A minibinder against Bacteroides chitobiase

A tyrosine stood out at this site on Bacteroides chitobiase. It lay on a strand of the target, offering an aromatic ring to lean against and a backbone to pair with, and the starting design, a 72-residue minibinder, used both.

Target sequence, possibly a single domain of the enzyme: DTYTGFCIIKEGTKISKSGWEVLSFTTQEASGEGAGNGLAKCLIDGDTETFWHAKWQGGSDPLPYDIVIDMKQNIQIAQVELLPRGRGSNNPIKVVEFAASEDNVNWTPIGRFGFTNQDAALEYYVKSIKARYIRLTIPDDGGNSTVAAIRELDVKGTIINLEHHHHHH

Starting binder: MSKLIFGFSEDTKFTVDGKIYTMKELVKMAQNGDDVGLQLTKDEKKRKVFRVFDSDGKLKAEFVPDKNQEVQ

Predicted complex (target, then binder):
Amino acid sequence: DTYTGFCIIKEGTKISKSGWEVLSFTTQEASGEGAGNGLAKCLIDGDTETFWHAKWQGGSDPLPYDIVIDMKQNIQIAQVELLPRGRGSNNPIKVVEFAASEDNVNWTPIGRFGFTNQDAALEYYVKSIKARYIRLTIPDDGGNSTVAAIRELDVKGTIINLEHHHHHH
Amino acid sequence: MSKLIFGFSEDTKFTVDGKIYTMKELVKMAQNGDDVGLQLTKDEKKRKVFRVFDSDGKLKAEFVPDKNQEVQ
Repeated sequence: DTYTGFCIIKEGTKISKSGWEVLSFTTQEASGEGAGNGLAKCLIDGDTETFWHAKWQGGSDPLPYDIVIDMKQNIQIAQVELLPRGRGSNNPIKVVEFAASEDNVNWTPIGRFGFTNQDAALEYYVKSIKARYIRLTIPDDGGNSTVAAIRELDVKGTIINLEHHHHHH
Repeated sequence: MSKLIFGFSEDTKFTVDGKIYTMKELVKMAQNGDDVGLQLTKDEKKRKVFRVFDSDGKLKAEFVPDKNQEVQ
């Protein structure tokens, strides 16, 4: 494991999730977790009492699971943070992956990490790239099961704002 | 001048697979997309925990401040 990093450590600020949109998801539990819970959009709703949950009522969907999020802004991504369902819940996720994209077509993997179902958030230092879209994956090859839940996903980074550069198109 | 990354100094040293890295070096490797994954979190005693994963998502090292005090 030889060091070959960039010259600059990038510490991100938590990006507001106002206006974000879930564009697609492999699975969600639309009814079995109560009204307004279990849905993929719960991952970005800012409500720590709700969670996305993989479908379980009436059967399960096969792994892998993807959730694609439009962050609506170009962001230099520094960290991704997940809030697990929490200690005591049935949530045996072992491994998560992230990818990011500028155009929702060309995706760059930005990290693959272990996951622990605990009360405290998990902050991941990911490959730092510019992107508008982020994808969370629960991969098939990480020892995961079809039971999966996450309360929140947050991104830390720097908003790339062309208005501050006095550029107009 | 030291910068704290989730309660660890960027100059804090860690041994991973027999090699010594600073926190700053590990963060740079992760953000460059090298074969190092970093997770910062807290345990049930609210102690800061820093975990290093390989490119497959397997745990390589885990550091808790009470057990991994920096040697000056």

Structures and binding outcomes alike were predictions, with no experimental affinity data behind them.

That tyrosine was the target's Tyr125. The binder's third strand ran alongside it, with Leu38 and Leu40 hydrogen-bonding backbone to backbone with target Tyr125 and Glu123. From the binder's first helix, Val27 and Gln31 also met the ring. At each step, a script introduced mutations into the working design, meaning the best so far, and the variant was compared with it.

1. We began with p.Gly37Asn, which was predicted to bind worse. The glycine, in the binder's third strand, had only grazed target Phe113. Asparagine rested against that ring and hydrogen-bonded to the backbone of target Arg112, but the binder shifted. Making room for a side chain may have cost more than the new contacts returned.

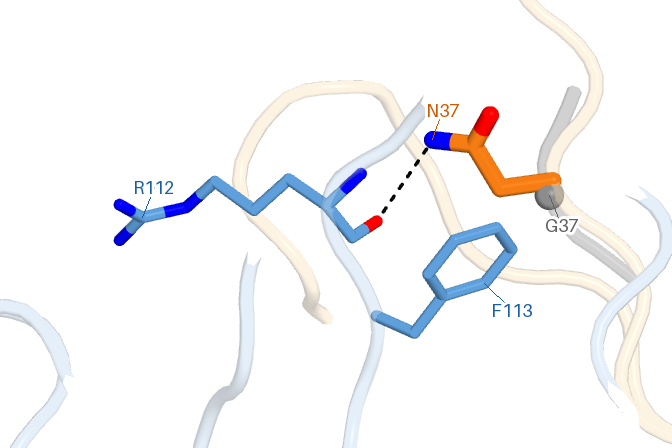
The p.Gly37Asn mutation beside target Arg112 and Phe113, with the old side chain in gray, the new one in orange and target residues in blue. Throughout, dashed lines are the polar contacts of just the one model drawn; the text follows the consensus of the predictions, so the two can differ.

2. The combination p.Lys3Glu/p.Arg51Pro/p.Phe53Tyr was predicted to bind far worse, and no reliable arrangement of the complex emerged. Lys3, in a binder loop, had brushed target Ile9. In the fourth strand, Arg51 had skimmed target Thr116 and Gln118, while Phe53 lay against target Gly114. Proline lacks the backbone NH that strands use for pairing, making it a plausible culprit, though it was never tested alone.

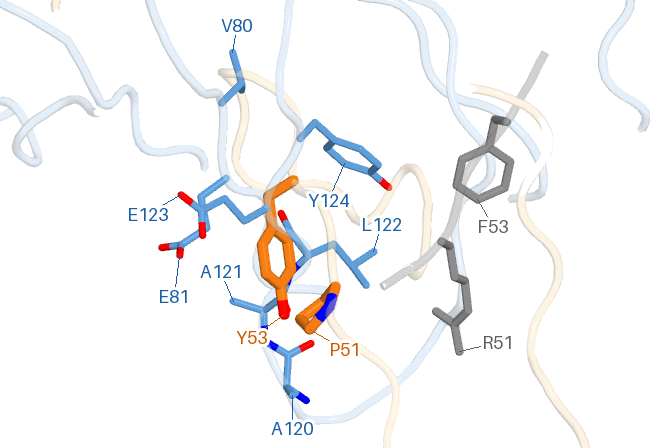
The p.Phe53Tyr and p.Arg51Pro mutations, laid onto the earlier design's position, near target Val80, Glu81 and Ala120 through Tyr124.

3. With p.Glu25Lys/p.Val27Arg/p.Asp56Asn, predicted binding was again far worse, and the binder's placement became uncertain. On the first helix, Glu25 had touched target Tyr3, and Val27 had nestled against target Ile9 and Tyr125. The loop residue Asp56 had bonded to target Arg112 through its backbone. A long, charged arginine seemed ill suited to the valine's greasy niche, but any of the mutations could have contributed.

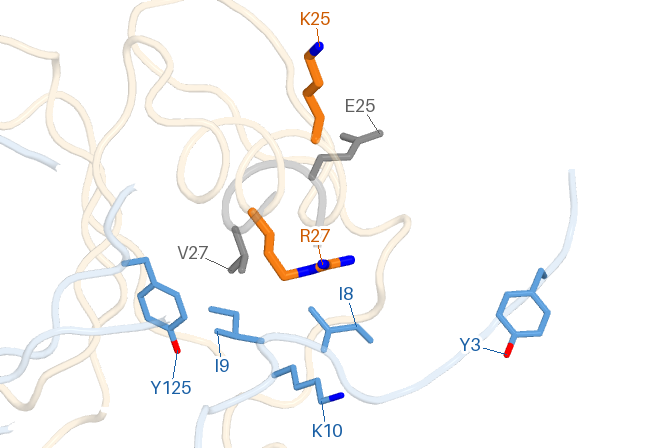
The p.Val27Arg and p.Glu25Lys mutations with target Tyr3, Ile8, Ile9, Lys10 and Tyr125.

4. Next came p.Gly33Arg, predicted to bind worse. This binder loop position made only glancing contact with target Lys127, before and after, and the binder moved. Placing a positive charge near a lysine, or losing glycine's flexibility, might have been responsible.

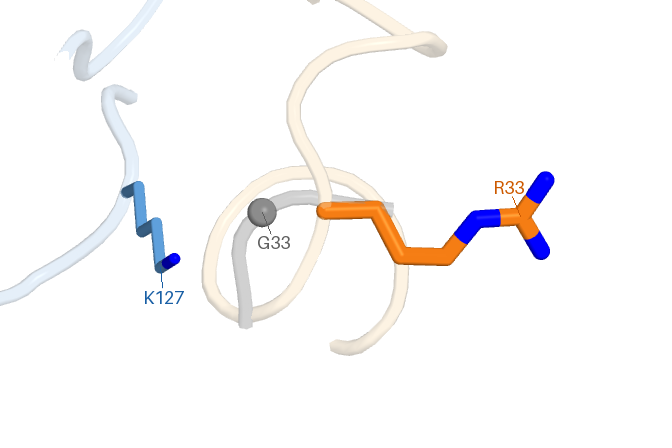
The p.Gly33Arg mutation beside target Lys127.

5. The p.Glu70Leu variant was predicted to bind about as well as the working design. Neither glutamate nor leucine, in the binder's second helix, kept any contact with the target, which fitted the indifference to losing a charge there.

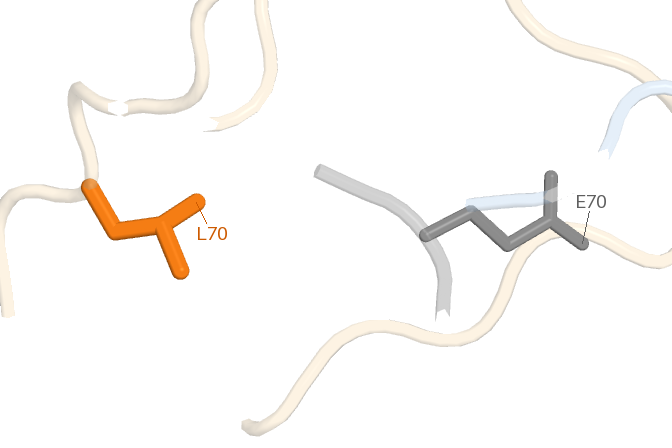
The p.Glu70Leu mutation, with the old binder laid onto the new position and no target residue near enough to draw.

6. For p.Lys3Phe/p.Met29Ala/p.Asp35Glu, the prediction was worse binding. Where lysine had grazed target Ile9, phenylalanine settled against target Ile8. Binder positions 29, in the first helix, and 35, in a loop, stayed off the interface. The binder shifted, however, and its Lys24 lost hold of target Ile9. The new hydrophobic contact apparently did not compensate, although the mutations' separate effects were unknown.

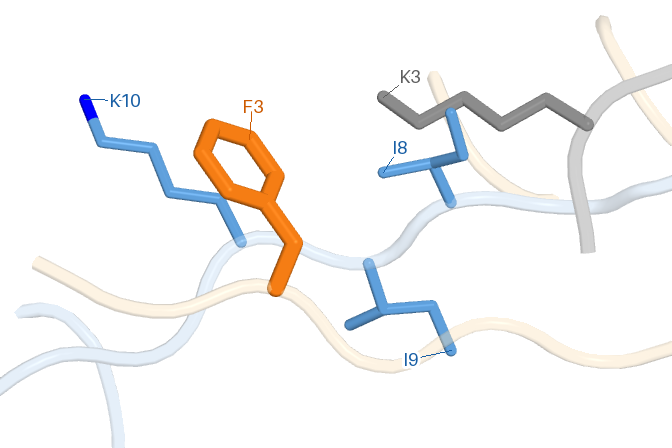
The p.Lys3Phe mutation near target Ile8, Ile9 and Lys10, with the old binder laid onto the new position.

7. The p.Ser55Trp mutation gave a design predicted to bind worse. The small loop serine had scarcely reached target Arg112, whereas tryptophan lay against target Gly111. Again the binder moved, and its Lys24 came away from target Ile9. The bulky ring may have won its contact by displacing the rest of the interface.

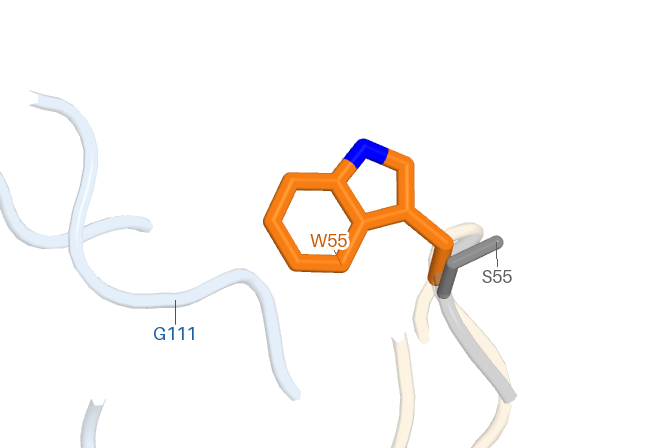
The p.Ser55Trp mutation beside target Gly111.

8. With p.Ile5Val, predicted binding was essentially unchanged. The isoleucine, in a binder loop, had touched target Glu11 and Tyr125. Valine, one carbon smaller, held neither contact, and the binder shifted, suggesting that this particular packing was dispensable. The starting sequence remained the working design.

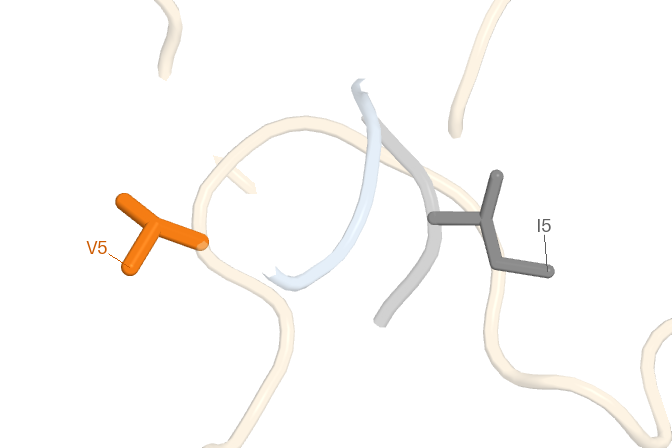
The p.Ile5Val mutation, with the old binder laid onto the new position and no target residue within drawing range.

9. The p.Glu25Asp/p.Gln31Lys/p.Gln39Met variant was predicted to bind far worse and had no dependable placement. Glu25 had met target Tyr3, but the glutamines had done more. Gln31, on the first helix, had hydrogen-bonded to the backbones of target Lys10 and Ala78. Gln39, on the third strand, had bonded to the target's Gly114 backbone and to Tyr124. A glutamine amide both donates and accepts hydrogen bonds, which neither lysine nor methionine could reproduce, though the blame could not be divided.

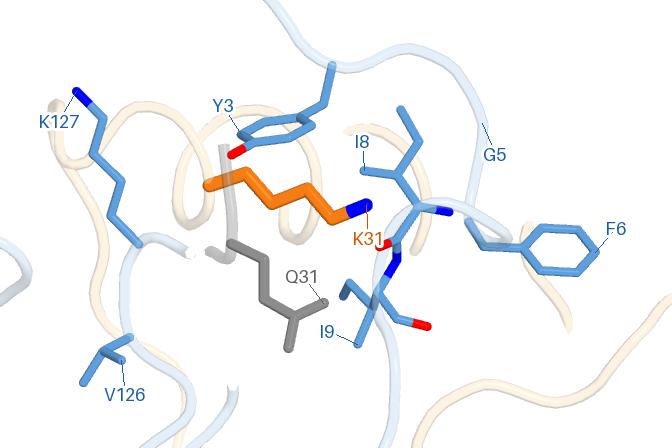
The p.Gln31Lys mutation among target Tyr3, Gly5, Phe6, Ile8, Ile9, Val126 and Lys127.

10. On its own, p.Gln39Ala was predicted to bind far worse, leaving no trustworthy model of the complex. Besides its hydrogen bonds, the glutamine had fitted against target Leu122 and Tyr124. A methyl group offered neither that reach nor that polarity, so this side chain appeared to be an anchor.

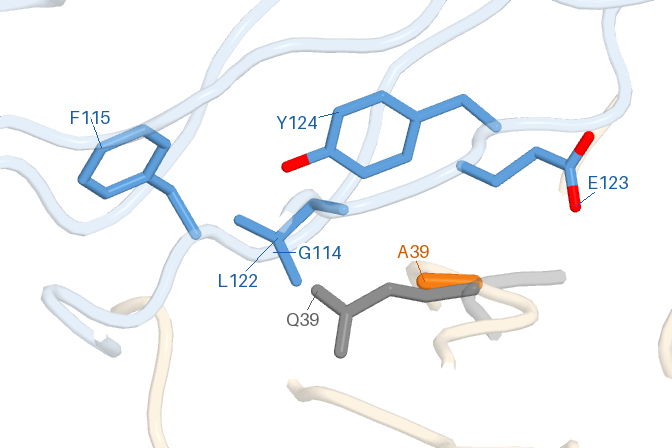
The p.Gln39Ala mutation with target Gly114, Phe115, Leu122, Glu123 and Tyr124.

11. One position along, p.Leu40Val was predicted to bind better. Like leucine, valine paired with the backbone of target Glu123 and leaned on target Tyr125. Elsewhere, binder Phe53 gained contact with target Phe113. Valine branches close to the backbone and favors strands, so it may have steadied the pairing. This variant became the working design.

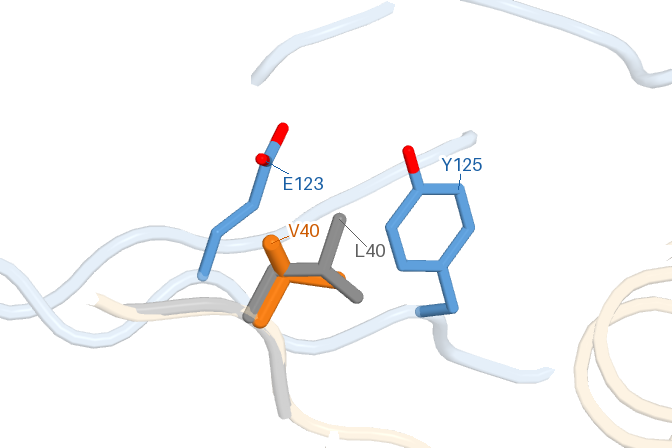
The p.Leu40Val mutation beside target Glu123 and Tyr125.

12. Adding p.Phe6Gly/p.Glu70Leu/p.Val71Ile yielded a variant predicted to bind better. Binder Phe6, in a loop, had rested on target Tyr125; glycine instead used its backbone to hydrogen-bond to target Glu11 and Tyr125. This model also gained contact between binder Ile5 and the tyrosine, and a bond from the binder's Lys42 backbone to target Gln118. Positions 70 and 71, in the second helix, remained clear of the target. Since p.Glu70Leu alone had been neutral, a closer approach of the loop was a plausible explanation, but glycine's part was not isolated. All three mutations were carried forward.

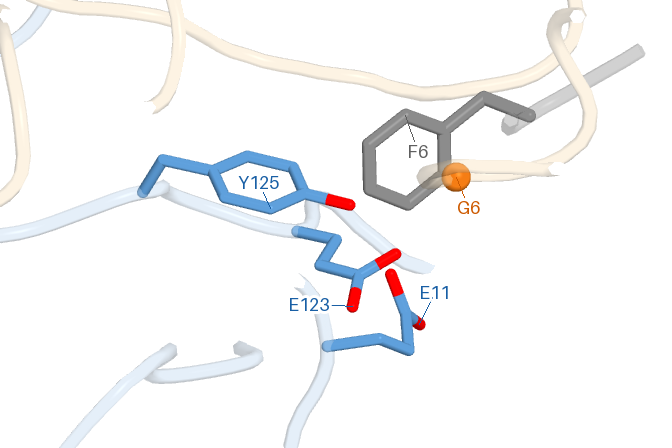
The p.Phe6Gly mutation near target Glu11, Glu123 and Tyr125, with the old binder laid onto the new position.

13. The p.Phe50Leu variant was predicted to bind better and became the working design. Neither residue at this position in the binder's fourth strand touched the target steadily, so the contacts did not explain the gain. An effect on the binder's own packing was one possibility.

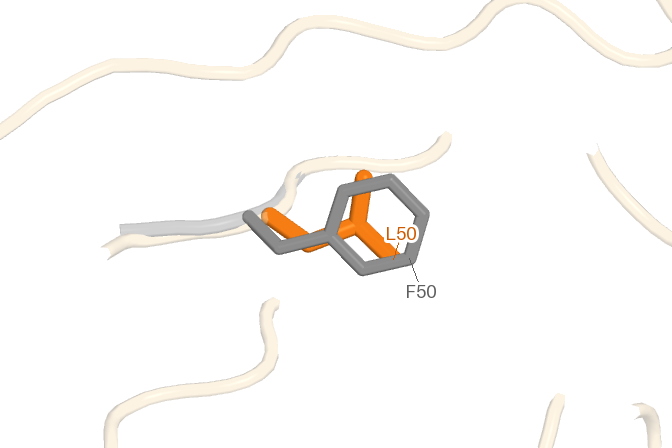
The p.Phe50Leu mutation, with no target residue close enough to show.

14. After p.Ala30Asp, predicted binding was far worse, and the binder could not be placed with confidence. In the working design, this first-helix alanine sat against target Tyr125. Aspartate would have pushed a larger, charged group into that snug spot, probably at a steep cost in crowding and lost hydration.

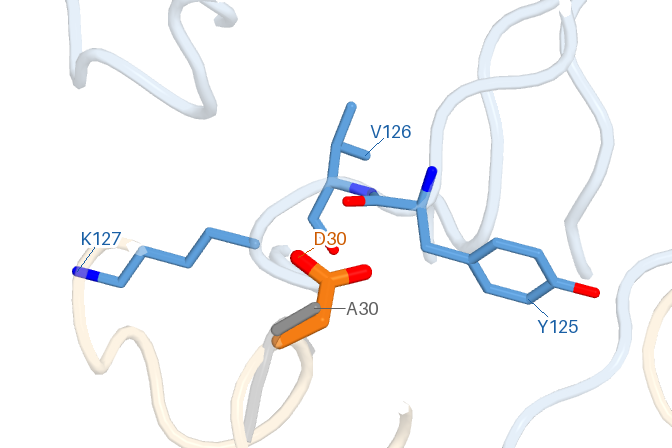
The p.Ala30Asp mutation, laid onto the earlier design's position, near target Tyr125, Val126 and Lys127.

15. The p.Ser2Ile mutation left predicted binding about where it was. This loop position near the binder's amino terminus had no lasting target contact with either side chain, so the added hydrophobic surface seemed to find no partner. Serine stayed.

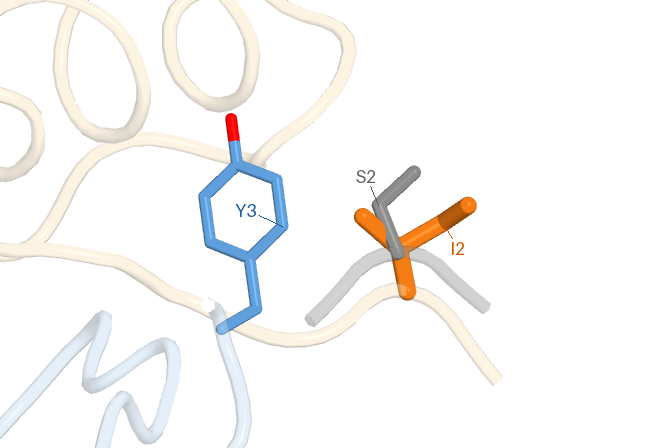
The p.Ser2Ile mutation with target Tyr3.

16. Back on the third strand, p.Gln39Leu was predicted to bind worse. Leucine lay against target Leu122, Glu123 and Tyr124, but the hydrogen bonds to Gly114 and Tyr124 were gone, and binder Ala30 lost touch with target Tyr125. The setback was milder than with alanine in an earlier background, suggesting that bulk did part of glutamine's job and the amide did the rest.

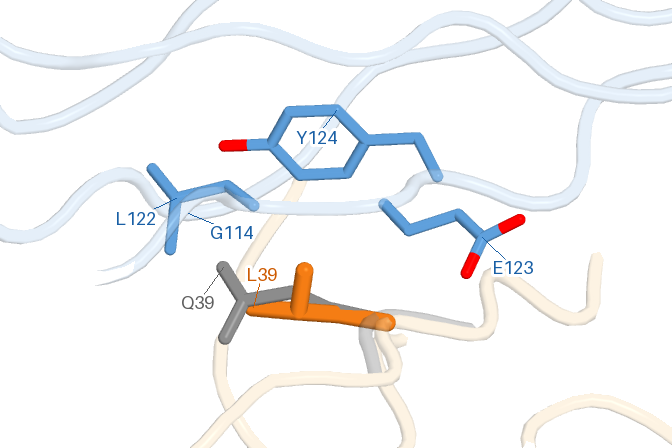
The p.Gln39Leu mutation among target Gly114, Leu122, Glu123 and Tyr124.

17. For p.Lys42Ile, predicted binding was much the same. In the working design, this third-strand lysine only skirted target Gln118 and Ala120, and isoleucine did likewise. Side-chain chemistry seemed to matter little at this margin, and lysine was retained.

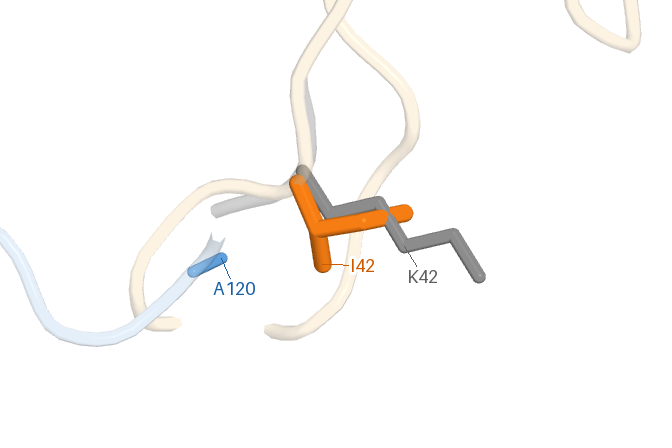
The p.Lys42Ile mutation beside target Ala120.

18. The p.Asp11Ser variant was predicted to bind no better and no worse. This binder loop position held no stable target contact before or after, consistent with its charge contributing little. The mutation was not kept.

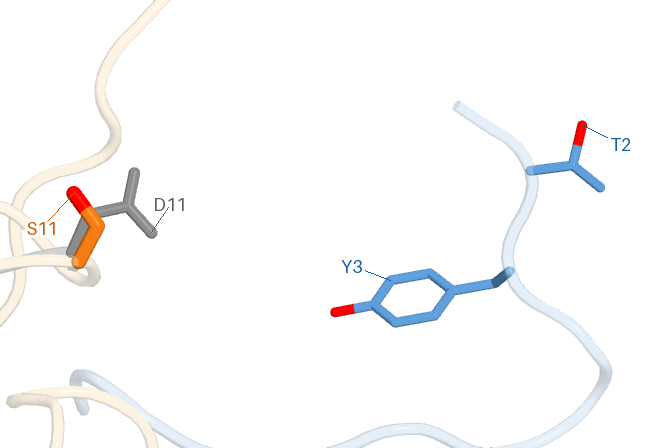
The p.Asp11Ser mutation with target Thr2 and Tyr3.

The best design overall was the one from step 13, carrying p.Phe6Gly/p.Leu40Val/p.Phe50Leu/p.Glu70Leu/p.Val71Ile. It was predicted to bind far better than the start, and its interface was modelled with confidence.

Final binder: MSKLIGGFSEDTKFTVDGKIYTMKELVKMAQNGDDVGLQVTKDEKKRKVLRVFDSDGKLKAEFVPDKNQLIQ

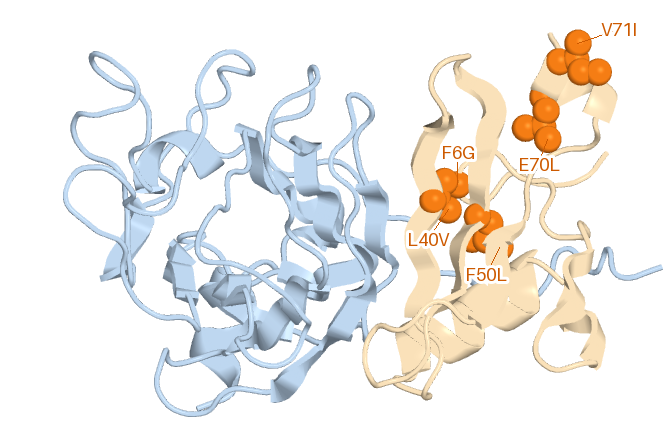
The whole final complex, with the target in pale blue, the binder in pale orange and side chains that differ from the start as orange spheres.

So what did this target want? The predictions favored a binder strand paired with target Glu123 and Tyr125 through positions 38 and 40, with valine preferred to leucine at 40. Between them, Gln39 supplied both reach and an amide for target Gly114 and Tyr124. Around the Tyr125 ring, the favored design placed compact nonpolar side chains at Val27 and Ala30, along with the backbone of Gly6, though that glycine was tested only in combination.

On the flanks, binder Gln31 bonded to the target's Lys10, Ala78 and Ser128 backbones, Thr41 bonded to target Gln118 and Ala121, and Phe53 covered target Phe113 and Gly114. None of these was varied alone. Leucine was favored at binder position 50 without any steady target contact, while positions 2, 5, 11, 42 and 70 tolerated the substitutions tried.

The predictions argued against losing the amide at binder position 39, putting a charge against the tyrosine from position 30, and enlarging the small residues at 33, 37 and 55, where added bulk came with a shifted binder even when it made new contacts.